# Nanobody substitutions against a bacterial DUF2750 domain-containing protein

The surface covered by this nanobody was a mostly helical patch on a bacterial DUF2750 domain-containing protein. It mixed aromatic side chains with acidic and basic ones, so nonpolar surface lay close to charged groups.

Target sequence: MINRSALLLKYKEPAIQWITETDPNNDDRGVTLEMANNDRTVFLISEVDAETDDALQAWVNRNYKELFEAELEEWYTDATLWPKPLTLKLFREWFDVECHSVLIDTVGGEIIDDGL

Starting nanobody: QVQLVESGGGLVQAGGSLRLSCAASGFTNDPHAIAWFRRAPGKEREFVAAIKSPLGRTYYADSVKGRFTISRDHAKNTVSLQMNSLRPEDTAVYYCAAHTDPDKEVRRASEYDYWGQGTRVTVSA

Here is the predicted structure of the unmutated complex.
């Protein structure tokens, strides 16, 4: 069993509205909640940070801005398009935090991080 | 007690390389940002590079971009600054600094709460 937990962000309607309304090309890509939540980034966090709901919420309160920026950059790399300011209140309006404690590696061997 | 200890400074010829290291200890949680600043004689402190937790996003002053690389070894609680293609204008005392507030800016020295003693880098022509 891997000594990490998986943290995922579940998109909520305000985030979808921003994605659609902010498109600089005015293309209607038809992004829906289902589409945004279909293939999400998995953030690995320590077991200690996820061992209780209180620990998890404390970790999120300390790190929400970095998580928020990572998601925003996925959609629009031009930071002038991002909402300002990035607050914890706004983060929780746009996302629910999901955390999974049981990670099983069916491959084995070294996990390689290319830093991209 | 929070401590930041720099090492790796020295004398090098222009075009050479140095690797600075900052050992961090005493933090309850990882700092939100660890940065390098430098001070040349008669000048104010200047931002060099920063790395943020937990995702490792990096920031560089324009004057060092492409030549310097900041990196973190989480297992050793160290942050390194690899300095390549060094120039005489890189001569300075280099300081490691940290802060724990996610709302603070990474490029401003006044935003940093913890400072190391500094390590001297001298680049000869």
């Amino acid at each position: 069993m891997i000594n990490r937990s998986a943290l995922l962000l579940k998109y909520k309607e305000p985030a979808i509205q921003w994605i659609t309304e902010t498109d600089p090309n005015n293309d209607d890509r038809g992004v829906t909640l289902e589409m945004a939540n279909n293939d999400r980034t998995v953030f690995l966090i320590s077991e200690v940070d996820a061992e209780t709901d209180d620990a998890l919420q404390a970790w999120v309160n300390r790190n929400y801005k970095e998580l928020f920026e990572a998601e925003l950059e996925e959609w629009y790399t031009d930071a002038t398009l991002w909402p300002k300011p990035l607050t914890l209140k706004l983060f929780r309006e746009w996302f629910d935090v999901e955390c999974h404690s049981v990670l099983i590696d069916t491959v084995g061997g070294e996990i390689i991080d290319d830093g991209l | 007690q929070v401590q930041l200890v720099e090492s790796g400074g020295g004398l090098v010829q222009a075009g050479g390389s140095l690797r600075l290291s900052c050992a961090a200890s005493g933090f309850t949680n990882d700092p939100h940002a660890i940065a390098w600043f430098r001070r040349a004689p008669g000048k104010e402190r200047e931002f060099v590079a920063a790395i943020k937790s937990p995702l490792g996003r990096t920031y560089y002053a324009d004057s060092v971009k492409g030549r310097f690389t900041i990196s973190r070894d989480h297992a050793k609680n160290t942050v390194s600054l690899q300095m390549n293609s060094l120039r005489p204008e890189d001569t300075a005392v280099y300081y490691c600094a940290a802060h724990t507030d996610p709302d603070k800016e990474v490029r401003r020295a006044s935003e940093y709460d913890y400072w190391g003693q500094g390590t001297r880098v001298t680049v000869s022509a």

All structures and outcomes here were predicted by computer, and binding was never measured. Residues are numbered sequentially along each chain, not by an antibody scheme.

In the starting design, the binder's CDR2 loop supplied much of the interface. Its P54 rested against target W59, N63 and E66, and its L55 against target F43 and E66. Binder K52 and R57 formed salt bridges with target E66 and E73, respectively. In the binder's other loops, N29 of CDR1 lay against target R62, and D103 of CDR3 hydrogen-bonded to target Y64.

Every substitution was made in the binder. Each design was built from and compared with the working design, the best one up to that point.

## D103W

Replacing D103 in CDR3 with tryptophan made predicted affinity fall sharply. The aspartate had hydrogen-bonded to target Y64, whereas the variant could not be placed reliably on the target. A bulky indole may have been a poor replacement for a small carboxylate at this polar contact. The starting design remained the working design.

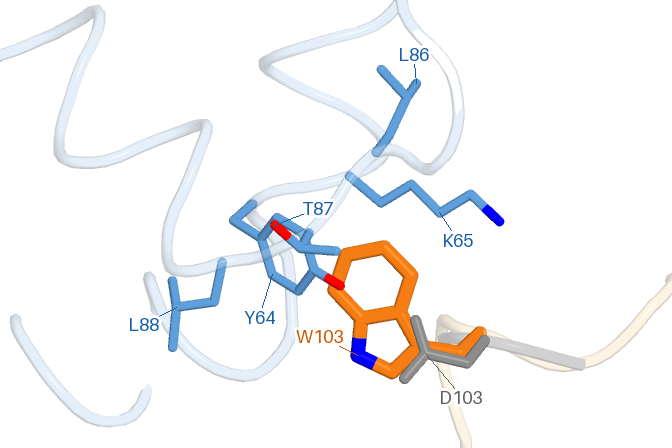
D103W is overlaid on the earlier pose near target Y64, K65 and L86 to L88, with the old side chain gray, the new one orange and target residues blue. In every panel, a dashed line is a polar contact in that particular model; the discussion ignores those that don't recur across predictions.

## H32Q and P54L

The design with H32Q in CDR1 and P54L in CDR2 scored above the start. H32 had only grazed target R62, but Q32 hydrogen-bonded to its backbone. L54 kept the proline's contacts, reached target L67 and made a backbone hydrogen bond to target E66. Unlike proline, leucine has a backbone NH to donate, which may have suited this glutamate.

Elsewhere, binder L55 gained a backbone hydrogen bond to target E66, while binder K52 lost its salt bridge to that residue. In CDR3, P102 settled against target R62 and D103 paired with target K65. Neither substitution could be credited alone, and both were carried forward.

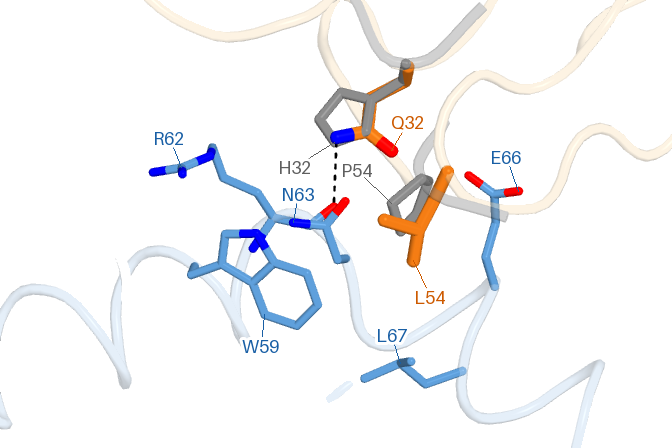
P54L and H32Q are shown with target W59, R62, N63, E66 and L67.

## L54P and L55F

With L54P and L55F in CDR2, the nanobody was predicted to bind more weakly. P54 no longer reached target L67, although F55 now did. Both positions lost their backbone hydrogen bonds to target E66, and binder K52 switched its salt bridge from target E69 to E66. The added aromatic contact apparently did not make up for these losses, and both leucines stayed.

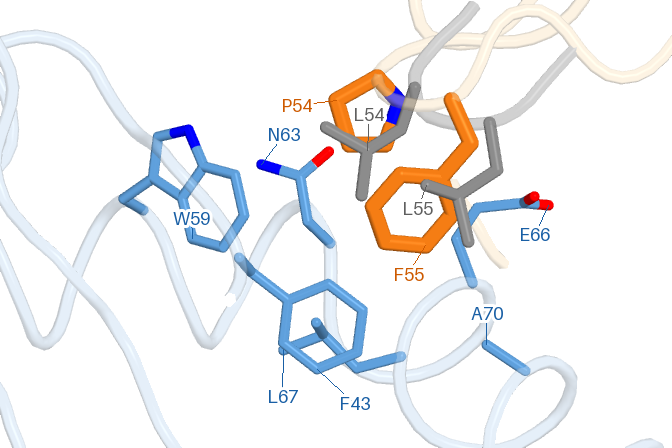
L54P and L55F appear beside target F43, W59, N63, E66 and L67.

## S53W

Predicted affinity rose when S53 in CDR2 became tryptophan. Both side chains made only marginal contact with target E66, so the contacts did not explain the gain. W53 joined Q32 and L54 in the working design.

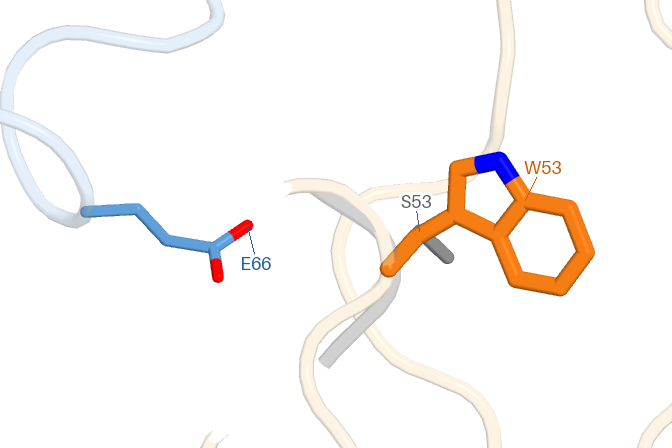
S53W is shown near target E66.

## L54P and P102D

Combining L54P in CDR2 with P102D in CDR3 gave a design that scored far below the working design. L54 had provided nonpolar contacts and a backbone hydrogen bond to target E66. Binder P102 had rested against target R62 and Y64, its backbone hydrogen-bonded to target K65. The variant had no dependable binding geometry, perhaps because both loops were disturbed at once, and it was set aside.

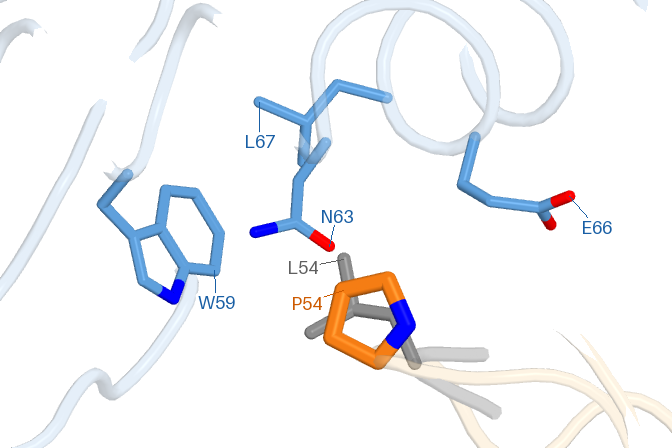
L54P is drawn with target W59, N63, E66 and L67.

## Q32D and P102Q

Predicted affinity was essentially unchanged by Q32D in CDR1 together with P102Q in CDR3. Q102 hydrogen-bonded to the backbone of target N61, R62, Y64 and K65. D32, however, gave up the bond to target R62 and put a negative charge near target E66. Also lost were the links from binder K52 to target E69, binder L54 to target L67, and binder D103 to target Y64. Gains and losses may have cancelled, and neither substitution was kept.

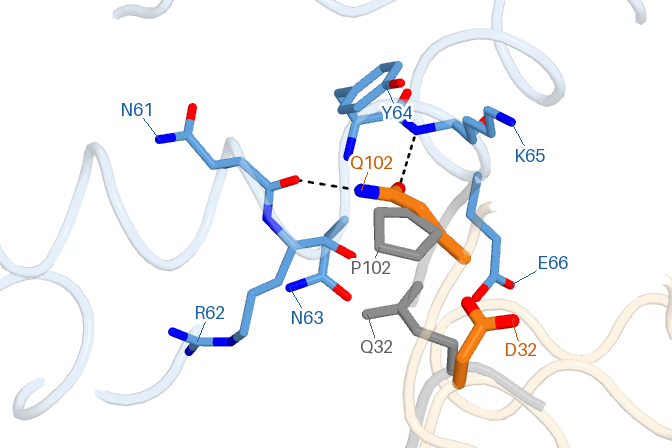
P102Q and Q32D are shown along target N61 to E66.

## P102D

On its own, P102D lowered predicted affinity. The aspartate kept the backbone hydrogen bond to target K65 and leaned against that residue, but lost the proline's contacts with target R62 and Y64. Neighbouring binder D103 also lost its hydrogen bond to target Y64. Proline and glutamine had both covered target R62 and Y64, suggesting that this coverage mattered. The fall was smaller than when L54P accompanied it, which pointed to a separate cost for proline at binder position 54. P102 was retained.

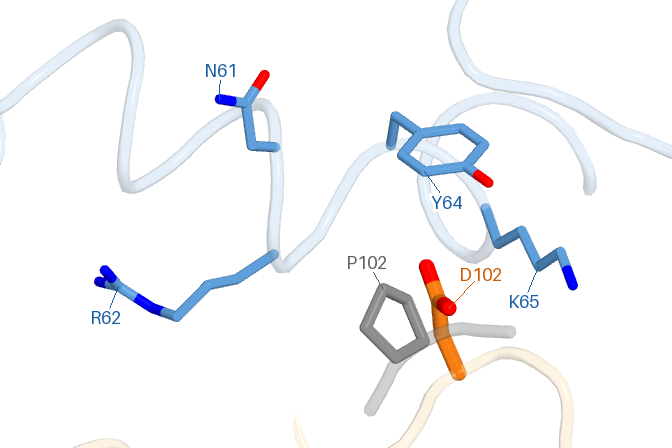
P102D appears with target N61, R62, Y64 and K65.

## K52Y and W53K

The CDR2 pair K52Y and W53K was predicted to bind much more weakly. Y52 still lay against target E66 but could not form the lysine's salt bridge with target E69. K53, like the tryptophan, hardly met the target, and binder D103 lost its salt bridge with target K65. The missing charge pairs may have contributed, though the effects of the substitutions could not be separated. The working design stood.

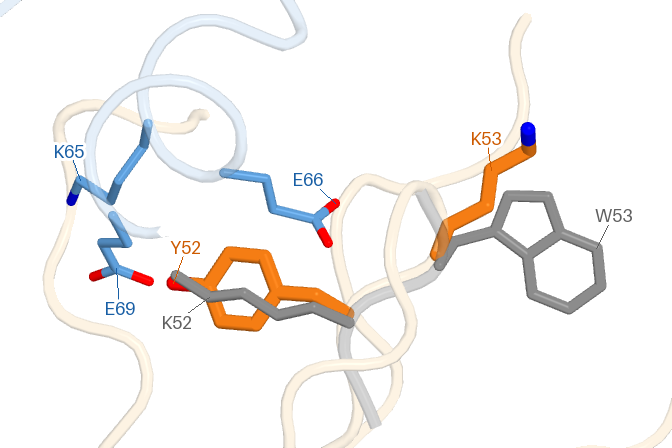
K52Y and W53K are drawn near target K65, E66 and E69.

## W53I

The W53I design scored below the working design. Isoleucine only brushed target E66, as tryptophan had, leaving no explanation in the contacts. Tryptophan may have helped shape CDR2 in a way that a smaller, branched side chain did not, but this was conjecture. W53 stayed.

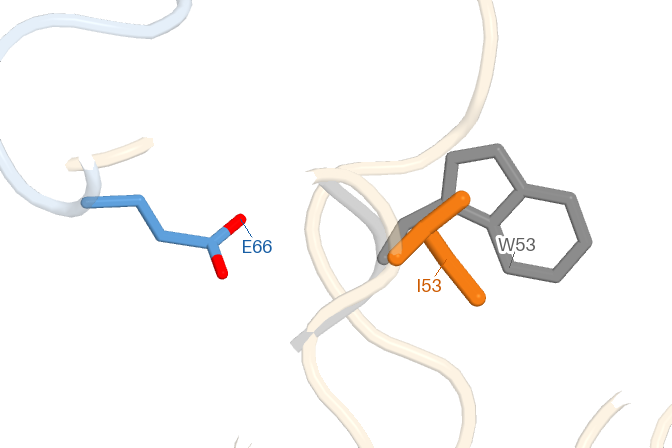
W53I is shown beside target E66.

## N29H and Q32N

With N29H and Q32N in CDR1, the nanobody was predicted to bind more tightly. H29 lay against target R62 and hydrogen-bonded to it, just as asparagine had. The shorter N32 lost glutamine's bond to the backbone of target R62 and only skimmed target R62 and E66. Binder K52 also lost its salt bridge with target E69. These contacts did not account for the improvement, but they suggested that neither lost interaction was essential. Both substitutions entered the working design.

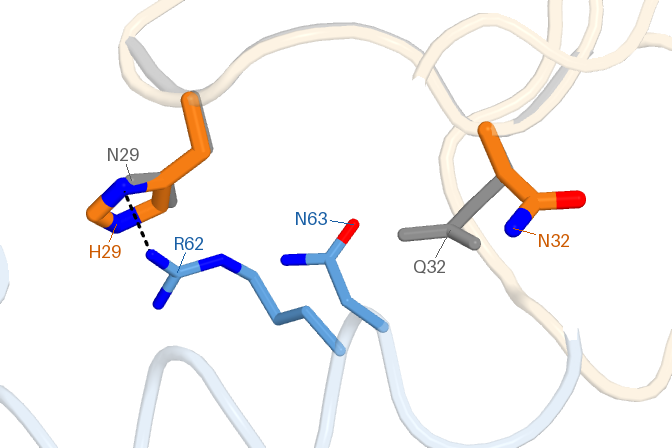
N29H and Q32N appear with target R62 and N63.

## K52G and A109E

Predicted affinity fell with K52G in CDR2 and A109E in CDR3. Glycine gave up most of the lysine's contact with target E66, while binder position 109 had no consistent target contact before or after. Binder W53 and G56 gained backbone hydrogen bonds to target E66, and binder R57 came to rest on target E69, but binder D103 lost its salt bridge with target K65. The new contacts seemed insufficient compensation, although an indirect effect of E109 remained possible. Neither substitution was adopted.

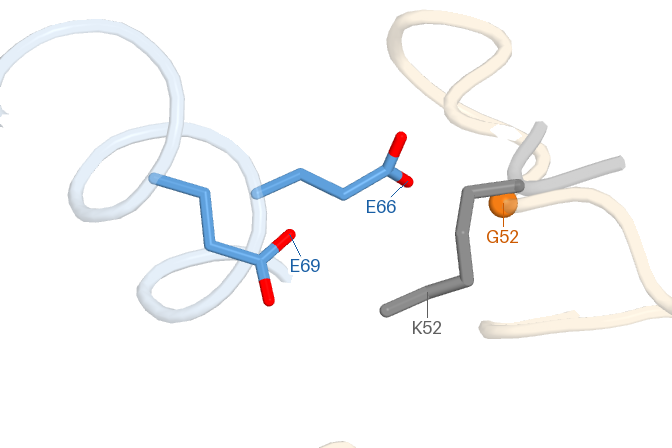
K52G is drawn with target E66 and E69.

## W53H and D103W

A design carrying W53H in CDR2 and D103W in CDR3 scored far below the working design. W53 had made little target contact, but D103 had held both a hydrogen bond to target Y64 and a salt bridge with target K65. No trustworthy arrangement of the complex emerged. This resembled the result of D103W alone, making that substitution a likely cause without clearing W53H. Both were dropped.

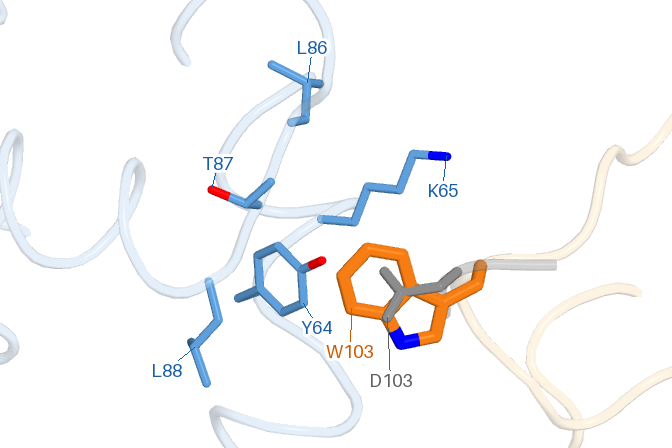
D103W is shown near target Y64, K65 and L86 to L88.

## W53I alongside H29 and N32

Made in the working design that now carried H29 and N32, W53I again lowered predicted affinity. Contact with target E66 remained marginal and offered no explanation. The preference for tryptophan thus held with both versions of CDR1, and W53 was kept.

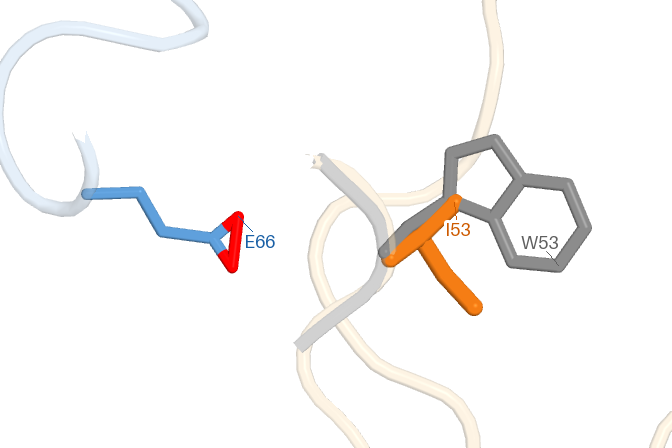
W53I appears next to target E66.

## H29E and L55N

Predicted affinity fell steeply with H29E in CDR1 and L55N in CDR2. H29 had hydrogen-bonded to target R62, and L55 had nestled against target F43 and E66. The variant's position on the target was too uncertain to assign contacts. Glutamate might have been expected to attract target R62, while polar asparagine was plausibly a poor partner for the ring of target F43, but neither was tested alone. The working design was unchanged.

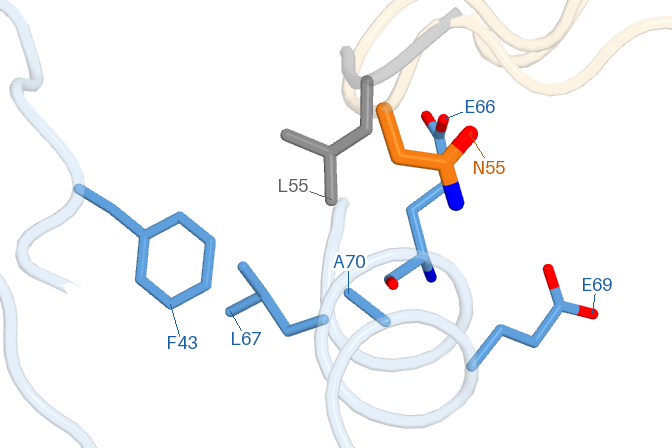
L55N is overlaid on the earlier pose among target F43, E66, L67, E69 and A70.

## N32I

Changing N32 in CDR1 to isoleucine gave a nanobody predicted to bind more weakly. Both residues made only glancing contact with target R62 and E66, and isoleucine also brushed target N63. Binder L54 lost its contact with target L67. A branched nonpolar side chain may have fitted these polar surroundings poorly and shifted CDR2. N32 remained.

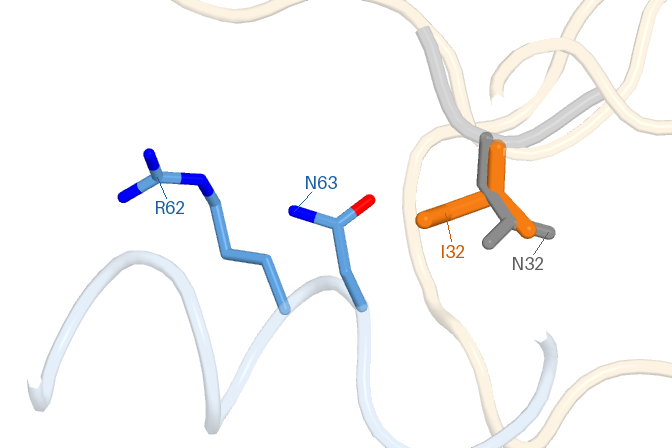
N32I is drawn beside target R62 and N63.

## W53T and L54I

The CDR2 substitutions W53T and L54I together scored below the working design. T53 gained a backbone hydrogen bond to target E66, and binder N32 bonded to the backbone of target R62. I54 kept most of leucine's interactions but did not reach target L67. Either isoleucine's different branching or the removal of tryptophan could have outweighed the new hydrogen bonds. Neither was carried forward.

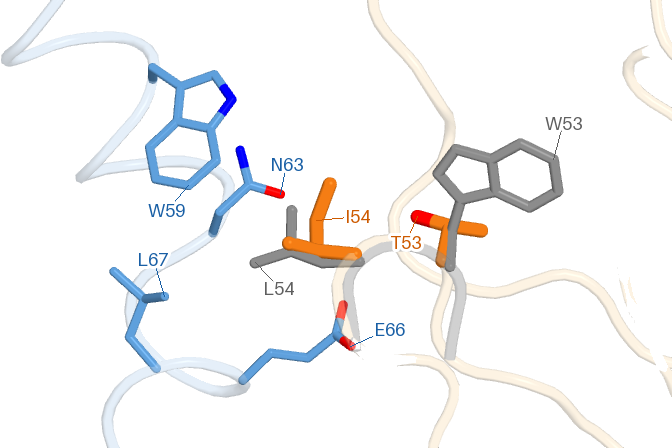
L54I and W53T are shown with target W59, N63, E66 and L67.

## The design with N29H, H32N, S53W and P54L

The best design of the series carried N29H, H32N, S53W and P54L. It scored far above the start, and its interface was predicted with moderate confidence.

Final nanobody: QVQLVESGGGLVQAGGSLRLSCAASGFTHDPNAIAWFRRAPGKEREFVAAIKWLLGRTYYADSVKGRFTISRDHAKNTVSLQMNSLRPEDTAVYYCAAHTDPDKEVRRASEYDYWGQGTRVTVSA

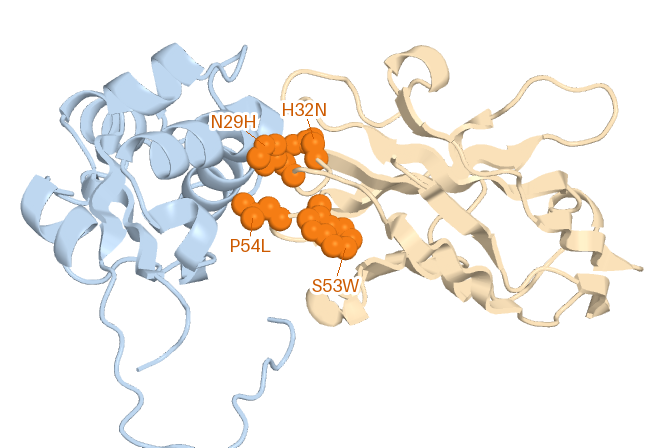
The whole final complex is shown with the target pale blue, the binder pale orange and the side chains that differ from the start as orange spheres.

## What the predictions favored

The predictions favored a CDR2 loop that combined nonpolar side chains with backbone hydrogen bonds to target E66. Leucine did both jobs at binder position 54, against target W59, N63 and L67, and at position 55, against target F43. On either side, the binder's long basic residues met acidic ones: K52 lay along target E66, and R57 formed salt bridges with target E69 and E73. Tryptophan was preferred at binder position 53 despite its scant contact.

In CDR3, the favored residues were a proline at 102 covering target R62 and Y64, with glutamine a possible alternative, and a small acidic residue at 103 engaging target Y64 and K65. In CDR1, the best combination was a histidine at 29 hydrogen-bonded to target R62 and a small neutral amide at 32.

The clearest binder substitutions to avoid were D103W, P102D, W53I and N32I, each of which lowered predicted affinity alone. Replacing K52, L54 or L55 was also unfavorable, though only tested in pairs. Extra hydrogen bonds did not reliably raise predicted affinity when side-chain contacts were lost in exchange.